Interviewer: The target is a cyclic nucleotide-binding domain-containing protein from Pseudomonadota: MDLSKEGKMNELDAIQASLASFTKRLDEVSNDRFNELRKCSFFDPIPSEWLKPVAEHSQIRTFSAGDRLTEEGDDMDAFYVILFGTATVYYSKKVVGTIRSGECIGEGMFFANENISRSATVIADGQLISAEIRKSGIDMLSGEAKAYMDKALLLALFKKLQGANRKIEELLR

The starting binder is a nanobody, numbered sequentially along its chain: QVQLQESGGGLVQAGGSLRLSCAASGSISSDYLMTWYRQAPGKQREWVATMYSEGRKDYASSVEGRFTLSRDNAKNTVYLQMNSLKPEDTAVYYCNLKQDLKSYWGQGTQVTVSS

Structure prediction before any mutation:
């Protein structure tokens, strides 16, 4: 009996068992995608019935410090909602602000046919988890789900406007 | 190139106070973020507070009302006044500067809060 061959078969079996266990954990995380979105305040305006298809057309993305979520000049074909962590927003290399949990990036995707101005460069400050929703995923949503996404976006944009007004107030002091 | 130097860490009893300093040297842009992070052993690095170049300040909910940012622009130094300290505030505190698409880190200063 070749002990080297038998040892390699045992290693292969252990590797396959590890991969199967890892794949099962990934499937469980994917099946829990709805729950992760439900916990995020950005999605609060969306009833659970209509959040399920949003979650099915989204992907959980993870980023490390220094990773770029978007770059200035990129096509706006994806929308991001921050589930955990923070990112820094730059325009023409100048810092313009931060994005935190419950906030969004790439909302220009919803206006892609309006000749809207350029995307910003957005860089993760550290570990960051986002929901990525591509334009193709939005296009797969029913009119009702899309209407609720529009409502969530409107609230998020209103919060961004309030933040901008606060920055103006600080500058005027 | 930017260098950051933290100071002010130490051992303090619960309910006590410390003031951390982060002094920046080198080419500092007019548009920057100066951020405090902290990291306890075995935990992920946690955002604490951010000072914007225009003077705006943001705080994590866990420290709001207890921690206060201030700065001395002549010295390019940001301060973190930490009051009402709790054992869960124990961590290495890092200052961070972001400008021009780049991130610069200090070496960290240990804060230990005993009960």
């Amino acid at each position: 009996m070749d002990l080297s061959k038998e040892g390699k078969m045992n290693e292969l079996d252990a590797i396959q068992a590890s991969l199967a266990s890892f794949t099962k954990r990934l499937d469980e995380v994917s099946n829990d995608r709805f729950n992760e979105l439900r916990k995020c305040s950005f999605f609060d305006p969306i009833p659970s019935e209509w959040l399920k298809p949003v979650a099915e057309h989204s992907q959980i993305r993870t980023f490390s410090a220094g990773d770029r979520l978007t770059e200035e000049g990129d096509d706006m074909d994806a929308f991001y909602v921050i589930l955990f962590g923070t990112a820094t927003v730059y325009y023409s290399k100048k810092v313009v602000g931060t994005i935190r949990s419950g906030e969004c990036i790439g909302e220009g995707m919803f206006f892609a046919n309006e000749n809207i101005s350029r995307s910003a460069t957005v860089i993760a400050d550290g570990q960051l988890i986002s929901a990525e929703i591509r334009k193709s995923g939005i296009d797969m949503l029913s009119g009702e789900a899309k209407a609720y996404m529009d409502k969530a976006l409107l609230l998020a944009l209103f919060k961004k406007l309030q933040g901008a007004n606060r920055k103006i107030e600080e500058l005027l002091r | 190139q930017v260098q950051l130097q933290e100071s002010g860490g130490g051992l303090v009893q619960a309910g006590g106070s410390l003031r951390l300093s982060c002094a920046a040297s080198g080419s500092i842009s007019s548009d920057y973020l100066m951020t405090w992070y902290r990291q306890a052993p075995g935990k992920q690095r946690e955002w604490v507070a951010t000072m914007y170049s225009e003077g705006r300040k943001d705080y994590a909910s866990s420290v709001e009302g207890r921690f206060t940012l201030s700065r001395d622009n002549a010295k390019n130094t940001v301060y973190l006044q930490m009051n009402s300290l709790k054992p869960e505030d124990t961590a290495v505190y890092y200052c961070n500067l972001k400008q021009d698409l780049k991130s610069y880190w200090g070496q960290g200063t240990q804060v230990t809060v005993s009960s």

Where do they meet?

Designer: The target offers strands carrying T88, Y90, V95, R100 and I123, loops carrying K93 and D125, and a nearby helix with R166, K167 and E170. All structures and outcomes here are computed predictions, not measurements.

Interviewer: In the binder's CDR3, D100 makes a backbone-to-backbone hydrogen bond with the target's K93. Does D100R improve binding?

Designer: No, it is predicted to bind worse, with no reliable placement on the target. A positive charge may be unwelcome beside K93.

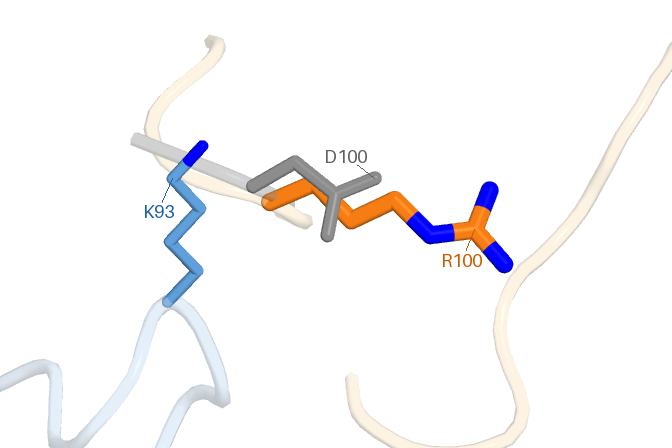
D100R beside target K93, with the old side chain gray, the new one orange and target residues blue. Only one of the repeated predictions is pictured each time, with dashes for its possible hydrogen bonds; the text counts only contacts that most of the models share.

Interviewer: Binder Y52, in CDR2, rests on target G97 and T98, while binder K98 touches T88 and forms a salt bridge with D125. What do Y52L and K98Y together do to affinity?

Designer: They lower predicted affinity, leaving the pose uncertain. Tyrosine cannot replace that salt bridge, though either change could be responsible.

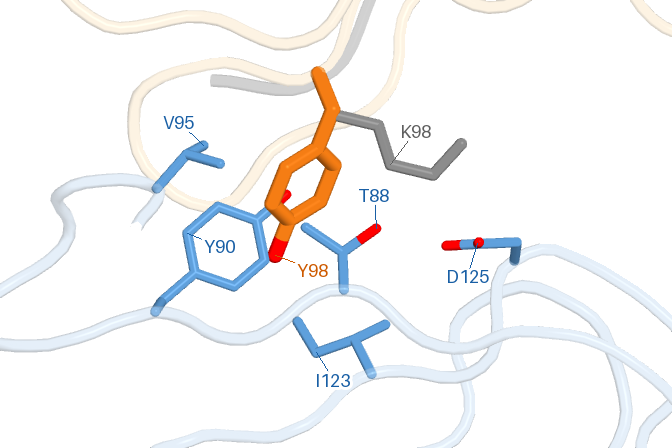
K98Y overlaid on the earlier pose, with target T88, Y90 and D125.

Interviewer: Binder L101, in CDR3, lies against target Y90, K93, T121 and I123. How does L101I affect binding strength?

Designer: Predicted strength is about the same. Isoleucine loses T121 but keeps the others, probably because it is similarly sized and hydrophobic. The starting design stays.

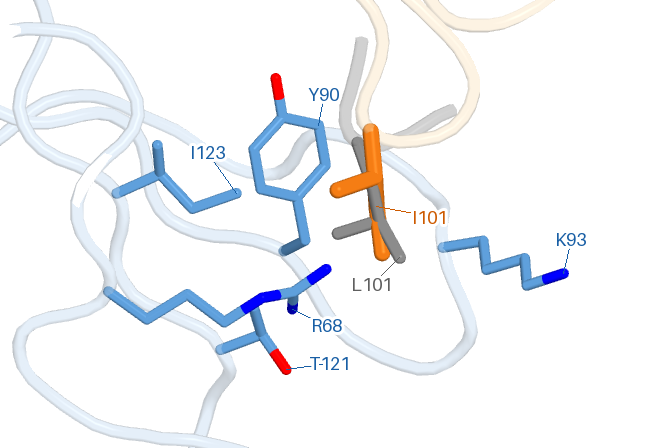
L101I among target Y90, K93, T121 and I123.

Interviewer: Binder R56, in CDR2, only grazes target V96, G97, G163 and K167. What is the expected outcome of R56Y?

Designer: Likely much improved, making this the best design so far. Tyrosine hydrogen-bonds to R166 and lies against K167 and E170, although binder Q44 loses its hydrogen bond to Q127. The ring plausibly covers the helix's long side chains while removing a positive charge from a basic patch.

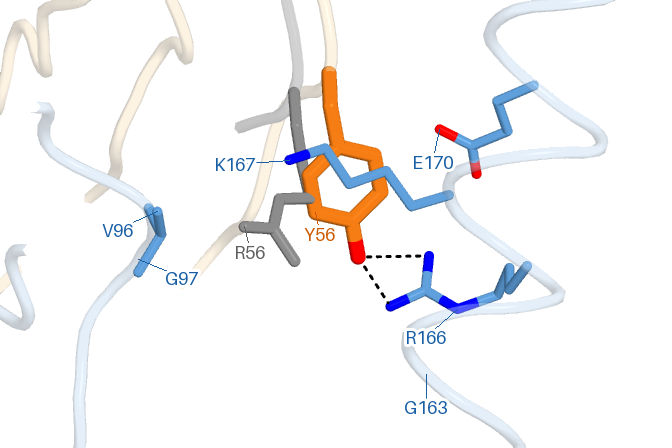
R56Y near target R166, K167 and E170.

Interviewer: With Y56 in place, binder L101 still touches Y90, K93, T121 and I123. Does L101H bind better?

Designer: No, predicted binding is far worse, and no clear pose emerges. Histidine may be too polar for the surface around Y90 and I123.

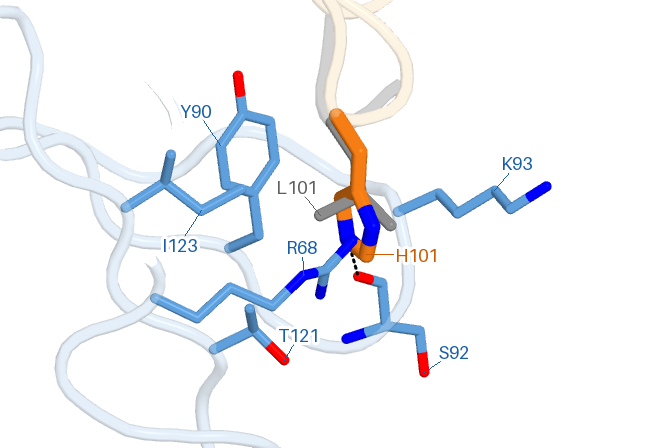
L101H among target Y90, K93, T121 and I123.

Interviewer: What does K98N do to affinity, given the binder lysine's contacts with T88 and D125?

Designer: It lowers predicted affinity sharply, with no dependable placement. Asparagine is short and neutral, so this single change suggests that lysine's reach and charge matter.

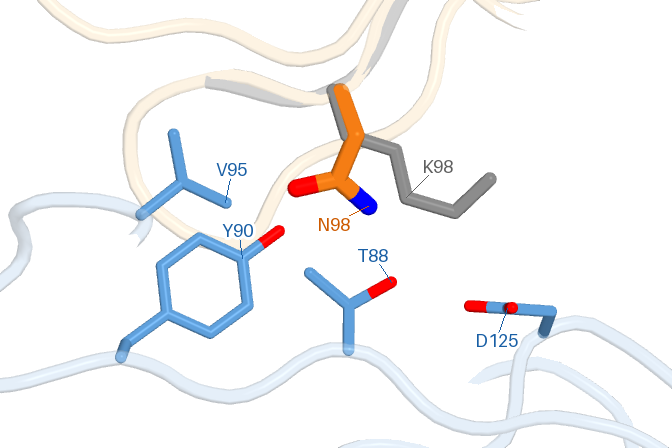
K98N overlaid on the earlier pose, with target T88 and D125.

Interviewer: In CDR2, binder E54 now forms a salt bridge with K167 and touches L171, which binder G55 just brushes. What is the impact of E54D with G55R?

Designer: Predicted binding strength falls steeply, and the pose is unresolved. The shorter acid might miss K167, or arginine might crowd the loop; the pair doesn't separate these explanations.

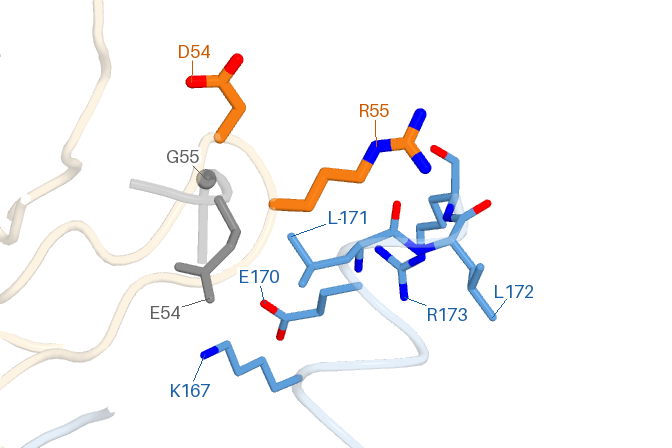
E54D and G55R overlaid on the earlier pose, with target K167, E170 and L171.

Interviewer: Binder Y52 sits on G97, and L101 on the Y90 patch. How should Y52F with L101P compare with the best design so far?

Designer: Likely much impaired, without a trustworthy pose. Proline could distort CDR3, but the lost hydroxyl at 52 might also matter.

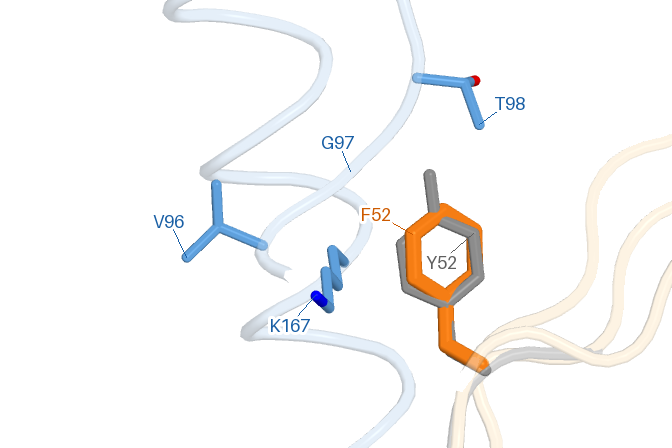
Y52F overlaid on the earlier pose, with target G97 and T98.

Interviewer: Binder D31, in CDR1, leans on K94, while D100 now only skims Y90 and K93. Do D31G and D100E help binding?

Designer: Yes, predicted binding goes up, and both carry forward. G31 forms a backbone-to-backbone hydrogen bond with V95, E100 makes one with K93, and binder S30 gains a hydrogen bond to K94. The loops may settle closer to the strand edge, though neither change can be credited alone.

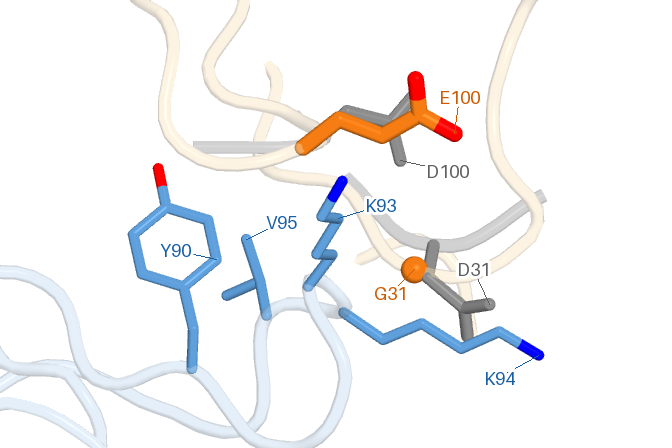
D31G and D100E beside target K93, K94 and V95.

Interviewer: Binder Y52 now lightly touches G97, T98 and K167, E100 bonds to K93's backbone, and L101 keeps its patch. What do Y52K, E100D and L101N do to affinity?

Designer: They greatly reduce predicted affinity, and the placement becomes unreliable. Polar asparagine on a hydrophobic patch and lysine near K167 are both suspects.

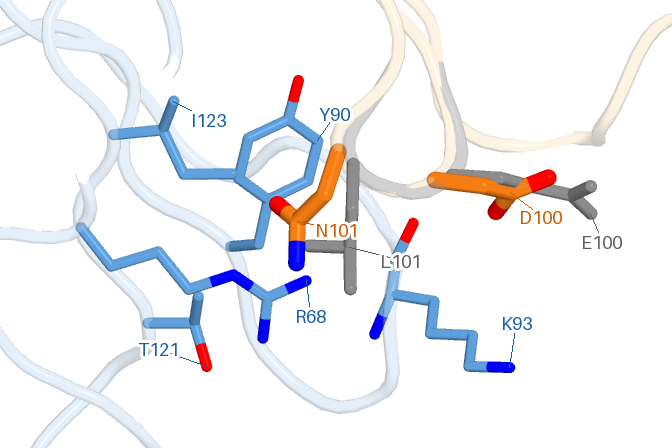
L101N and E100D overlaid on the earlier pose, with target Y90, K93 and I123.

Interviewer: What about E100G alone, at the binder residue that bonds to K93's backbone?

Designer: Predicted strength drops heavily, with no settled pose. Glycine could still make that bond, so the contact doesn't explain it. Added flexibility or the loss of an acid near K93 might.

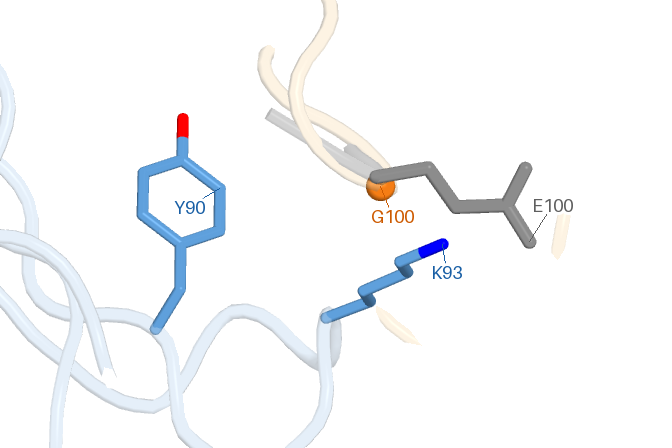
E100G beside target Y90 and K93.

Interviewer: Binder E54 now just grazes L171, Y56 lies on K167 and E170, and L101 on the Y90 patch. What is expected from E54D, Y56N and L101V?

Designer: Binding is likely far weaker, with no convincing placement. All three side chains shrink, plausibly reducing contact with both helix and strands, but their shares are unknown.

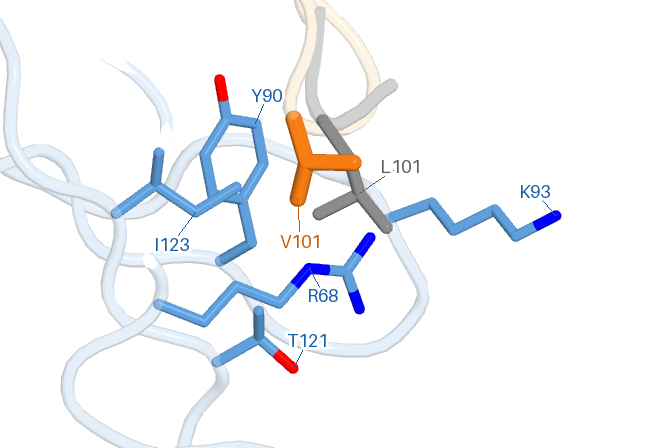
L101V overlaid on the earlier pose, with target Y90, T121 and I123.

Interviewer: Binder G55 has only slight contact with L171. Does G55D improve binding?

Designer: No, it is predicted to bind far worse, in no well-defined pose. Since the design with arginine here also suffered, the loop may need glycine's small size or backbone freedom.

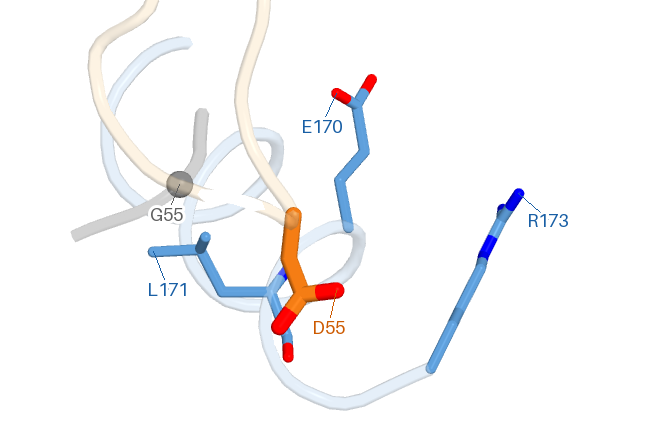
G55D overlaid on the earlier pose, with target E170, L171 and R173.

Interviewer: Binder G31 bonds to V95's backbone, Y56 covers K167 and E170, and L101 covers the Y90 patch. What do G31L, Y56R and L101G do to affinity?

Designer: Predicted affinity plunges, and the pose is indeterminate. Arginine undoes an earlier gain and glycine strips away a packing side chain, so leucine at 31 can't be judged separately.

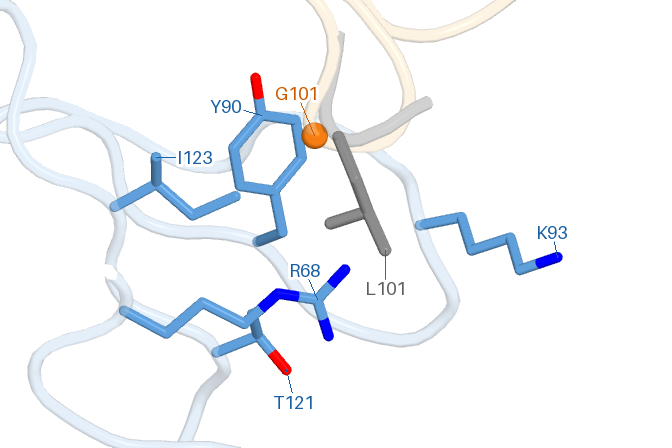
L101G overlaid on the earlier pose, with target Y90, T121 and I123.

Interviewer: From those same binder residues and contacts, how do G31N, Y56F and L101Y affect binding strength?

Designer: Predicted strength increases, giving a new best design so far. N31 touches K94 and hydrogen-bonds to V95's backbone. F56 lies across R166, K167 and E170. Y101 keeps leucine's partners and adds a hydrogen bond to K93's backbone.

Elsewhere, binder L33 gains contact with G97, Q44 with F84, and D58 a salt bridge with R166, while the S30 and E100 hydrogen bonds disappear. Broader packing may explain the gain, which belongs to the trio as a whole.

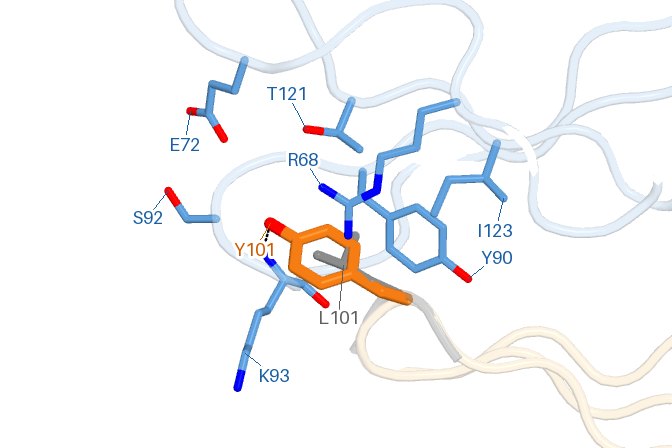
L101Y among target Y90, K93, T121 and I123.

Interviewer: Which design is best overall?

Designer: That one, carrying D31N, R56F, D100E and L101Y relative to the start: QVQLQESGGGLVQAGGSLRLSCAASGSISSNYLMTWYRQAPGKQREWVATMYSEGFKDYASSVEGRFTLSRDNAKNTVYLQMNSLKPEDTAVYYCNLKQEYKSYWGQGTQVTVSS

It is predicted to bind far better than the starting nanobody, with moderate confidence in its interface.

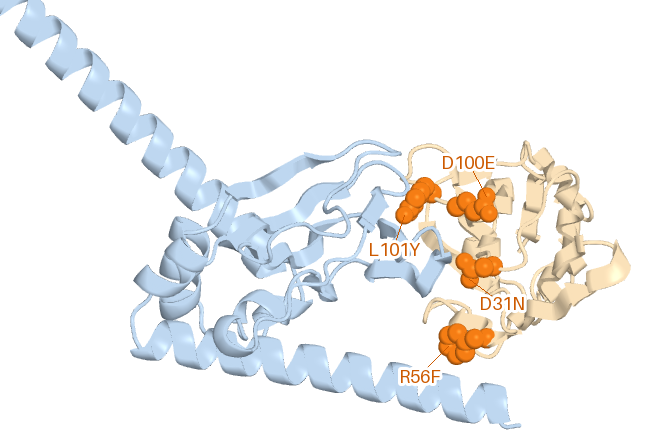
The final complex, with the target pale blue, the binder pale orange and side chains differing from the start as orange spheres.

Interviewer: So what does this target want from a binder?

Designer: The predictions favor an aromatic ring at binder position 56, against the helix at R166, K167 and E170. At 101 they favor a sizable, largely hydrophobic side chain over Y90 and I123: leucine, isoleucine or tyrosine. They also favor lysine at 98 for target D125, glycine at 55, an acid at 100, and glycine or asparagine at 31 to meet V95's backbone.

Binder D58 pairs with R100 and R166, and L33 and W47 add packing, though none was varied. Y52 and E54 changed only alongside other residues, so keeping them is simply cautious.

The predictions argue against arginine at 56 or 100, glycine at 100, aspartate at 55, asparagine at 98 and histidine at 101. Smaller residues at 101 also look risky, though that evidence comes only from combined changes.